The target is a penicillin-binding C-terminal domain-containing protein from a Verrucomicrobiota bacterium.

Target sequence: MPRKLPPPFLPGTAAEFVARSGNVPRITSPSSEREILLTSANTIPLQAKADADVREIYWFAGKTFIGKGPPQEVVSWKASAGQYELIALDDHGRSASSAITVQ

Starting binder sequence: QARLLRLLRAVLENGGDFEDFVELFLIFVRANPNPGVYAPTIYDIFREFLSSREMRQLRKLFRKFLRGEPPHVRRRARRFFREFRRLRRRERQ

Here is the predicted structure of the unmutated complex.
């Protein structure tokens, strides 16, 4: 049987799900291991490192959209005291989260 | 993908910019090979938060942003909108 299937890229297969491969964004600010004390400006700088294919990071605290920007830019978050799930989502659908407490 | 759906709802619920919603929706379509499965959920979100005028505005933005997407993303979006229109038609009848 001489048939060789076309290259692994087949229409309608699940093989292309790995095309989402790549690292989730890495939240570098704020640190996930410490409680965050509000400064007099009441803002927390948000920063993440990301793979080179990422053009935009979208930031959420729980269900609240904070803002967006490219990975190299800081996004400022005006936060109230409380406990939050901070989420960084890249423009490829990869996401990371961190539980933080703001005081 | 349940996280992405929660975030899509959150943008509309908190009065976010429609361009931000369209960008997040395209992320969802890129990340999900069969977004039409979620058309009823997204339709319910639209009905809850958007007027007819806002829905027309949002559809215009979708068309604009889709022009910049690869063909496979555009095909996924077209399949999604076919299901979406079916749901709207059913509700009006």
């Amino acid at each position: 049987m001489p048939r060789k299937l076309p290259p692994p890229f087949l229409p309608g297969t699940a093989a292309e799900f790995v095309a989402r491969s790549g690292n989730v964004p890495r939240i570098t600010s704020p640190s996930s291991e410490r409680e965050i004390l509000l400064t007099s400006a009441n803002t927390i700088p948000l920063q993440a490192k990301a793979d080179a294919d990422v053009r935009e990071i979208y930031w959420f605290a729980g269900k609240t959209f904070i803002g967006k920007g490219p990975p190299q830019e800081v996004v400022s978050w005006k936060a109230s005291a409380g406990q939050y799930e901070l989420i960084a989502l890249d423009d490829h659908g990869r996401s990371a989260s961190s539980a933080i407490t703001v005081q | 993908q349940a996280r992405l759906l929660r975030l899509l709802r959150a943008v509309l619920e908190n009065g976010g910019d429609f361009e931000d919603f369209v960008e997040l929706f395209l992320i969802f379509v890129r990340a999900n090979p069969n977004p039409g499965v979620y058309a009823p959920t997204i339709y319910d979100i639209f009905r809850e938060f958007l007027s007819s005028r806002e829905m027309r505005q949002l559809r215009k933005l979708f068309r604009k942003f889709l022009r910049g997407e690869p063909p496979h993303v555009r095909r996924r979006a077209r399949r999604f909108f076919r299901e979406f229109r079916r749901l709207r038609r059913r509700e009006r009848q």

All structures and binding outcomes here are computed predictions, and none has been measured.

## Round 1: Arg3→Ser

Arg3, in the binder's first helix, lies against target Ile87 and hydrogen-bonds to Ser95. Replacing it with serine is predicted to be deleterious, and the starting design remains the incumbent. The variant cannot be placed reliably on the target. Serine is probably too short to make either contact.

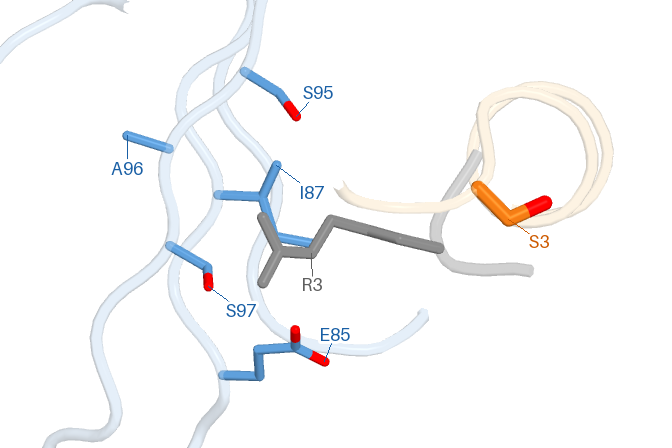
Arg3→Ser near target Glu85, Ile87, Ser95 and Ser97, with the old side chain gray, the new one orange and target residues blue. Only one of the repeated predictions is pictured each time, with dashes for its possible hydrogen bonds; the discussion ignores those that don't recur across predictions.

## Round 2: Leu7→Met, Asn14→Met, Leu24→Phe, Ala31→Gln

In the binder's first helix, Leu7 contacts target Phe60 and Ile87, and Asn14 hydrogen-bonds to the backbone of target Lys63. In the second, Leu24 meets target Phe60, while Ala31 grazes target His92 and Gly93.

The modelled interface deteriorates sharply, so the set is dropped. No dependable binding mode emerges. Reshaping both leucines may spoil the fit around target Phe60, but no mutation can be singled out.

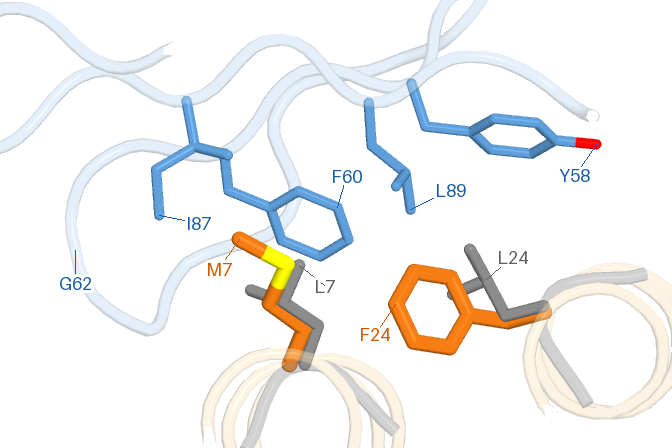
Leu7→Met and Leu24→Phe, overlaid on the earlier pose near target Tyr58, Phe60 and Ile87.

## Round 3: Ile27→Gly

Binder Ile27, in the second helix, rests against target Tyr58 and Asp91. Glycine here is expected to reduce affinity greatly and is not kept. The binder's position becomes uncertain. Glycine removes the hydrophobic side chain and favors helices poorly, and either effect could contribute.

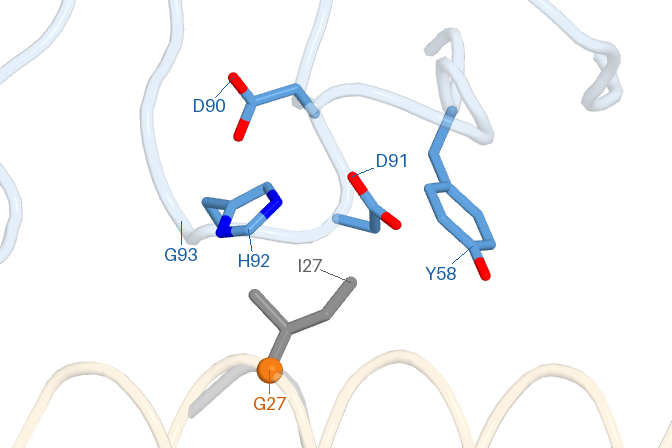
Ile27→Gly, overlaid on the earlier pose near target Tyr58 and Asp91.

## Round 4: Leu4→Val, Glu23→Gln, Ile27→Lys, Ala31→Gly

Binder Leu4, in the first helix, touches target Leu89. Binder Glu23, in the second, lies against target Tyr58 and forms a salt bridge with Lys68. Binder Ile27 covers target Tyr58 and Asp91, with Ala31 at the edge of the site.

Predicted binding is greatly reduced, and the incumbent stays. The complex is too uncertain to read contacts from. Neutralizing Glu23 and putting a charge in place of Ile27 are both plausible causes.

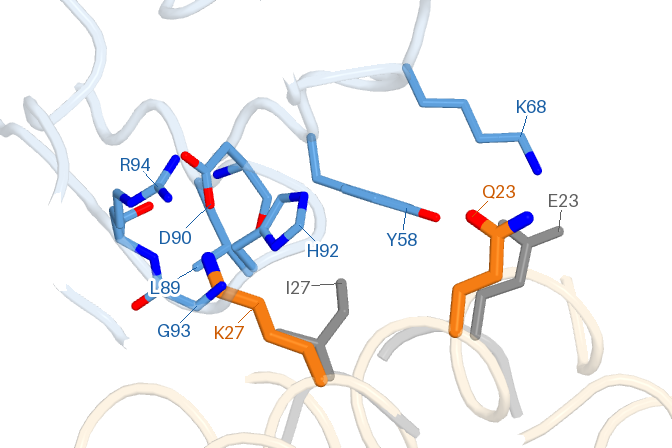
Ile27→Lys and Glu23→Gln, overlaid on the earlier pose near target Tyr58, Lys68 and Leu89.

## Round 5: Gln1→Ser, Asp17→Pro, Ile27→Ala, Gly36→Val

Binder Gln1 and Asp17, in loops, and Gly36, in the third helix, have no lasting target contact. Only Ile27 does, at target Tyr58 and Asp91.

The combination is predicted to be highly damaging and is discarded, with no reliable placement found. Alanine suits a helix, so this hints that position 27 needs bulk, although the other mutations could disturb the fold.

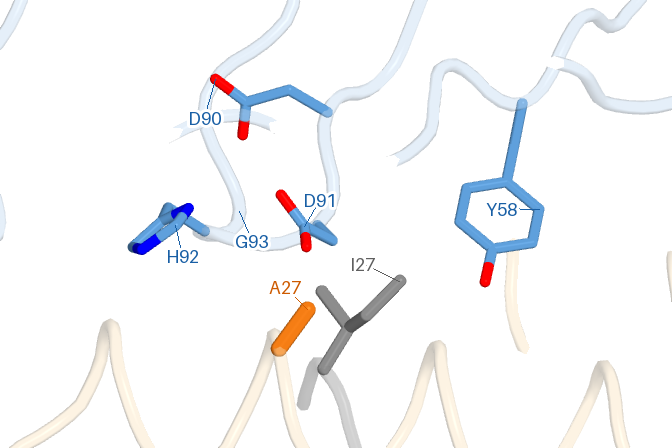
Ile27→Ala near target Tyr58 and Asp91.

## Round 6: Arg3→Met

This round returns to binder Arg3, which contacts target Ile87 and Ser95. With methionine, predicted binding is reduced, so arginine stays. Met3 still lies against target Ile87 but makes no hydrogen bond to Ser95. Together with round 1, this suggests that the position needs both length and a polar tip.

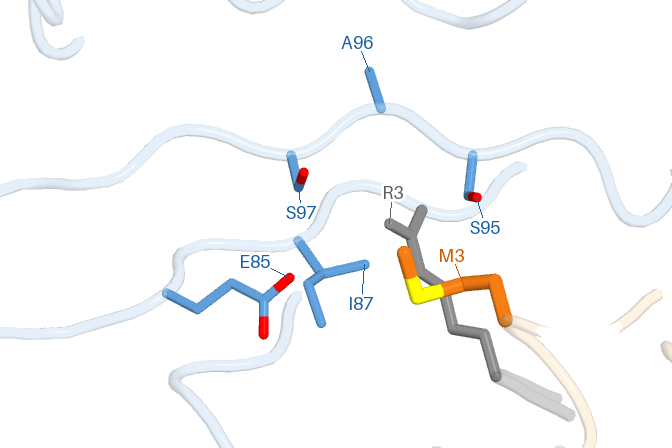
Arg3→Met near target Glu85, Ile87 and Ser95.

## Round 7: Leu7→Val

Binder Leu7 sits against target Phe60 and Ile87. Valine is predicted to be strongly deleterious and is rejected. The model no longer settles on a binding mode. Valine is also hydrophobic, but it is shorter and branches close to the backbone, so it probably cannot fill the same space.

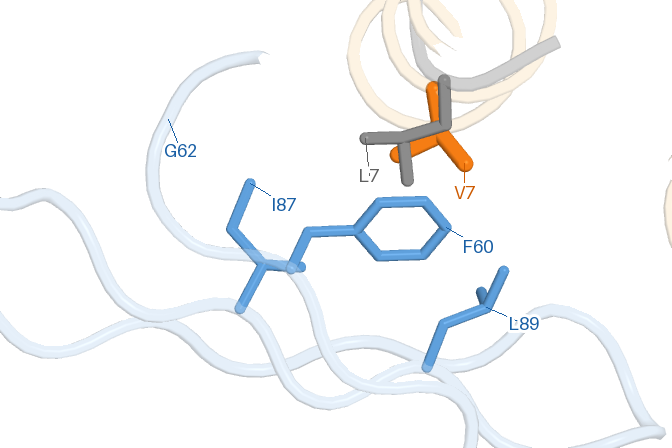
Leu7→Val near target Phe60, Ile87 and Leu89.

## Round 8: Leu7→Ile, Ala10→Ser

Binder Leu7 touches target Phe60 and Ile87, and binder Ala10, a helical turn along, touches target Lys63. The pair is expected to reduce affinity severely, leaving the incumbent in place. The docking is again uncertain. Isoleucine matches leucine in size but branches like valine, so shape may matter at position 7, though Ser10 could share the blame.

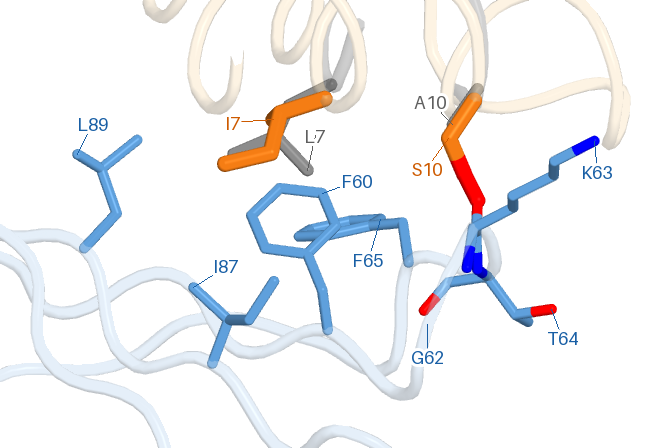
Leu7→Ile and Ala10→Ser near target Phe60, Lys63 and Ile87.

## Round 9: Gly16→Thr, Asn34→Gln

Both positions lie in binder loops, and neither holds a steady contact with the target. The pair is predicted to be advantageous, and this variant becomes the incumbent.

Binder Thr16 brushes target Phe65, Gln34 stays free, and Arg30 now sits near the similarly charged target Arg55. The light touch on the aromatic ring may help, but these contacts do not clearly explain the gain.

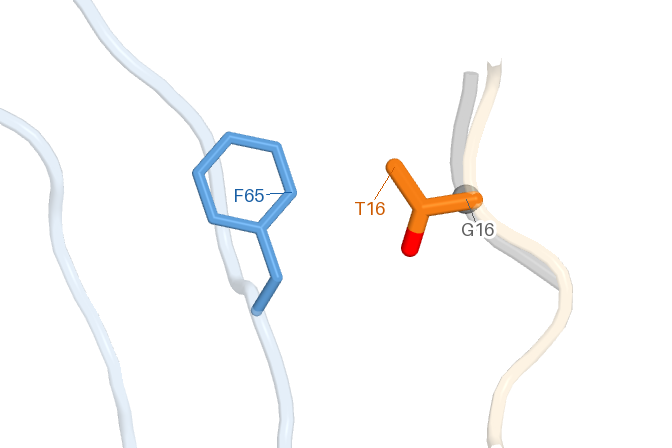
Gly16→Thr beside target Phe65.

## Round 10: Ala10→Asp, Glu23→Trp, Ile27→Arg, Ala31→Thr

In the new incumbent, Ala10 meets target Lys63. Binder Glu23 touches and hydrogen-bonds to target Tyr58 while pairing with Lys68. Binder Ile27 contacts target Tyr58, Leu89 and Asp91, and Ala31 skims target His92 and Gly93.

The modelled interface deteriorates badly, and nothing is carried forward. With no trustworthy complex, the cause is open. Tryptophan cannot form the salt bridge, and arginine brings charge to a largely hydrophobic contact.

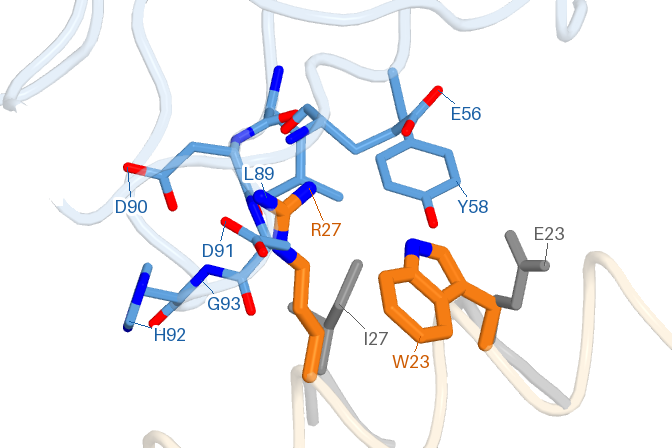
Ile27→Arg and Glu23→Trp, overlaid on the earlier pose near target Tyr58, Leu89 and Asp91.

## Round 11: Ala10→Gln

Binder Ala10 offers just a methyl group to target Lys63. Glutamine is predicted to be damaging and is not adopted. Gln10 still contacts target Lys63, and binder Arg30 moves away from target Arg55. Neither observation explains the loss, though a longer side chain may fit less comfortably here.

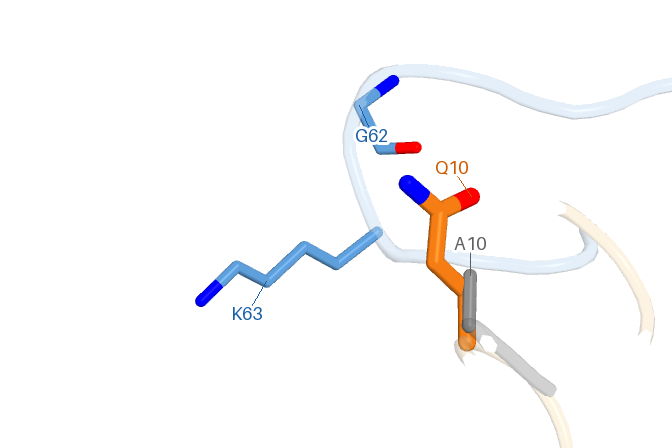
Ala10→Gln near target Gly62 and Lys63, with the old binder overlaid on the new pose.

## Round 12: Thr16→Val, Ile27→Phe, Arg30→Lys, Ala31→Lys

Binder Thr16 grazes target Phe65, and Ile27 contacts target Tyr58, Leu89 and Asp91. Further along the second helix, Arg30 hydrogen-bonds to the backbone of target Asp91 near Arg55, and Ala31 lightly touches target His92 and Gly93.

Predicted binding is much reduced, so the incumbent holds. The variant has no well-defined placement. Phenylalanine may be too bulky at position 27, but the other mutations prevent a firm conclusion.

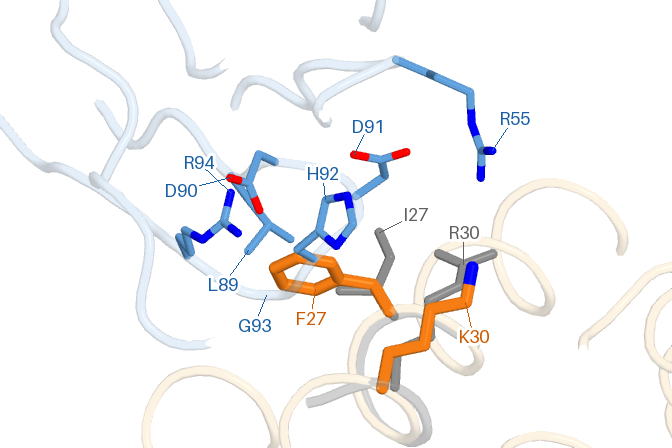
Ile27→Phe and Arg30→Lys, overlaid on the earlier pose near target Arg55, Leu89 and Asp91.

## Round 13: Ala10→Gly, Thr41→Tyr

Binder Ala10 touches target Lys63, whereas Thr41, in the third helix, makes no regular contact. The pair is expected to reduce affinity and is set aside.

The binder shifts. Its Tyr41 reaches target Pro6, but Gly10 only skims target Lys63. Binder Asn14 loses its hydrogen bond to the Lys63 backbone, binder Asp20 loses a salt bridge with target Lys68, and binder Arg30 leaves target Arg55. The lost polar bonds may outweigh the new proline contact.

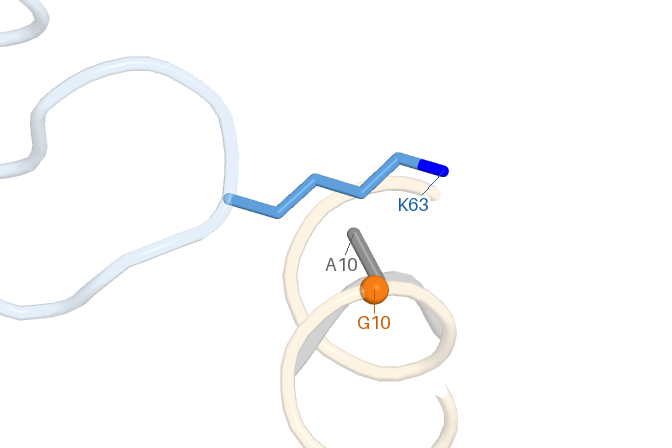
Ala10→Gly near target Lys63, with the old binder overlaid on the new pose.

## Round 14: Gln1→Ser, Ala2→Tyr, Ala10→Gly, Thr41→Tyr

The previous pair is joined by mutations at binder Gln1 and Ala2, loop residues with no persistent target contact. As before, Ala10 touches target Lys63 and Thr41 is free. The set is predicted to be beneficial, and all four mutations enter the incumbent.

In a shifted pose, binder Tyr2 lies along target Pro6, Pro7 and Pro8 and hydrogen-bonds to the backbone of Pro6 and Pro7. Binder Thr16 settles against target Phe65. Gly10 grazes target Lys63, Tyr41 grazes target Arg3 and Pro6, and Ser1 stays free.

Comparison with round 13 credits the first two positions jointly. Tyr2 is the likelier contributor, since aromatic rings stack well against prolines.

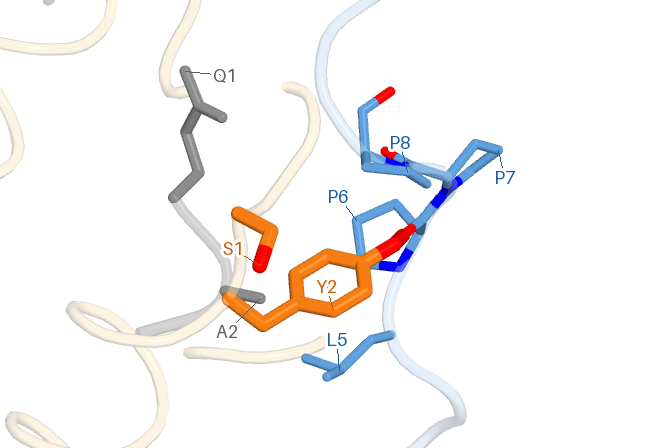
Ala2→Tyr and Gln1→Ser near target Leu5, Pro6, Pro7 and Pro8, with the old binder overlaid on the new pose.

## Round 15: Asp20→Ile

Binder Asp20, in the second helix, lies against target Phe65 and forms a salt bridge with Lys68. With isoleucine the modelled interface improves greatly, giving a new incumbent.

Ile20 contacts both target Phe65 and Lys68. Elsewhere, binder Tyr2 and Leu5 gain contact with target Phe9, binder Leu4 leaves target Leu89, and binder Arg9 approaches the positive target Lys63. A hydrophobic side chain probably suits the phenyl ring and lysine's carbon chain better than a carboxylate does, and binder Glu23 still supplies a charge partner for Lys68.

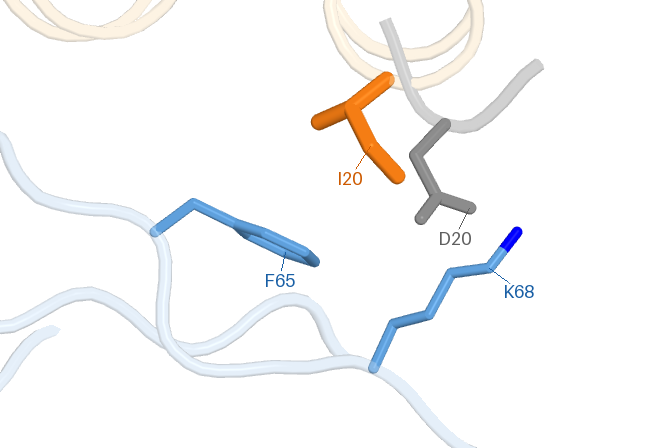
Asp20→Ile beside target Phe65 and Lys68.

## Round 16: Glu23→Val

Binder Glu23 rests against target Tyr58, hydrogen-bonds to it and forms a salt bridge with Lys68. Valine is predicted to be severely damaging, so glutamate is retained.

Val23 touches target Tyr58, Phe60 and Phe65, but the binder moves. Its Arg3 loses a salt bridge with target Glu85, and its Leu24 leaves target Tyr58. Binder Tyr38 gains contact with target Pro6, and binder Arg9 withdraws from target Lys63. The added hydrophobic contact apparently cannot replace the polar bonds, especially with Asp20 already gone.

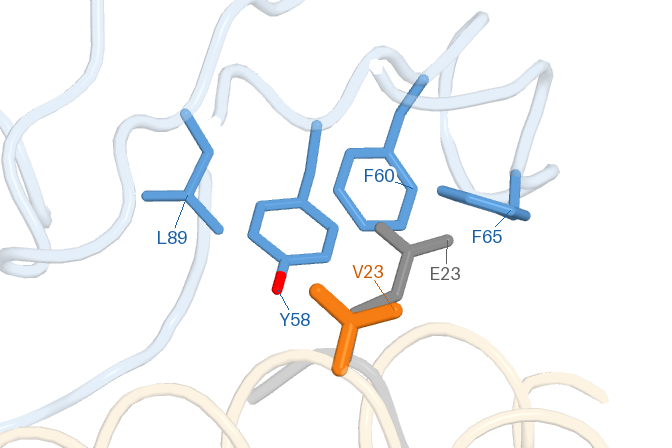
Glu23→Val near target Tyr58, Phe60 and Phe65, with the old binder overlaid on the new pose.

## Round 17: Tyr2→Ser, Phe28→His, Arg30→Lys, Glu91→Asp

Binder Tyr2 now contacts target Pro8 and Phe9 and hydrogen-bonds to the Phe9 backbone. Binder Phe28, in the second helix, also meets target Phe9. Binder Arg30 bonds to the backbone of target Asp91, and binder Glu91, in the fifth helix, brushes target Arg3.

Predicted binding is reduced, and the incumbent is unchanged. None of the new residues keeps a steady contact. Binder Leu5 also leaves target Phe9, binder Arg3 loses target Glu85, and binder Arg9 moves away from target Lys63. Dismantling the cluster around Phe9 is a plausible cause, though it is not isolated.

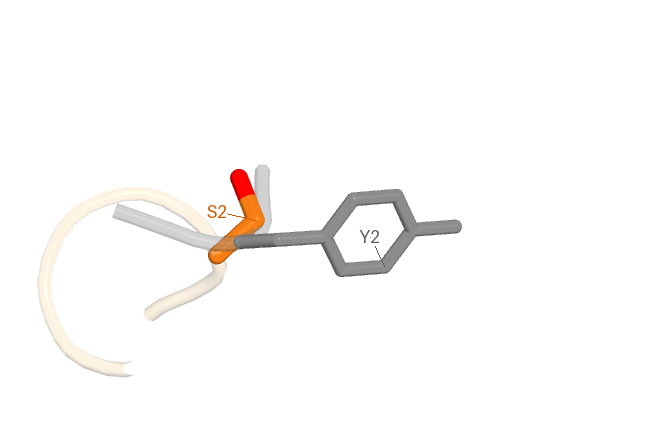
Tyr2→Ser, with the old binder overlaid on the new pose and no target residue near enough to be drawn.

## What the predictions favor

The best design is the round 15 incumbent, carrying Gln1→Ser, Ala2→Tyr, Ala10→Gly, Gly16→Thr, Asp20→Ile, Asn34→Gln and Thr41→Tyr. Its interface is confidently modelled, and its predicted binding is far better than that of the starting design.

Final binder sequence: SYRLLRLLRGVLENGTDFEIFVELFLIFVRANPQPGVYAPYIYDIFREFLSSREMRQLRKLFRKFLRGEPPHVRRRARRFFREFRRLRRRERQ

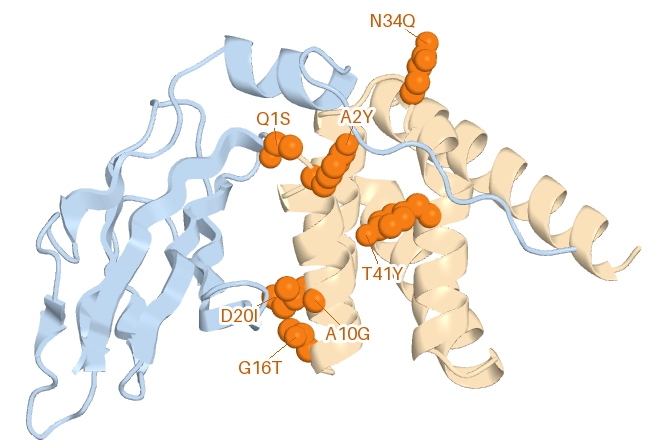
The final complex, with the target pale blue, the binder pale orange and side chains that differ from the start shown as orange spheres.

The predictions favor well-fitted aliphatic side chains over the target's strands: binder Leu7 at target Phe60 and Ile87, Ile20 at Phe65 and Lys68, and Ile27 at Tyr58 and Asp91. Binder Leu24 joins them at target Tyr58 and Phe60, though it is never varied alone.

Alongside these, they favor two charged anchors. Binder Arg3 pairs with target Glu85 and hydrogen-bonds to Ser95 and Ser97, while binder Glu23 engages target Tyr58 and Lys68. The target's proline-rich N-terminal loop appears to suit aromatic and hydrophobic partners, with binder Tyr2, Leu5, Phe28 and Tyr38 gathered around target Phe9.

The predictions argue against shortening or neutralizing binder Arg3, and against valine at 7 or 23, glutamine at 10 and a return to aspartate at 20. Every variant replacing Ile27 is predicted to bind far worse, although only glycine is tested alone. A switch from charged to hydrophobic is favored at position 20 and disfavored a turn away at 23, so each charge needs judging by its own partners.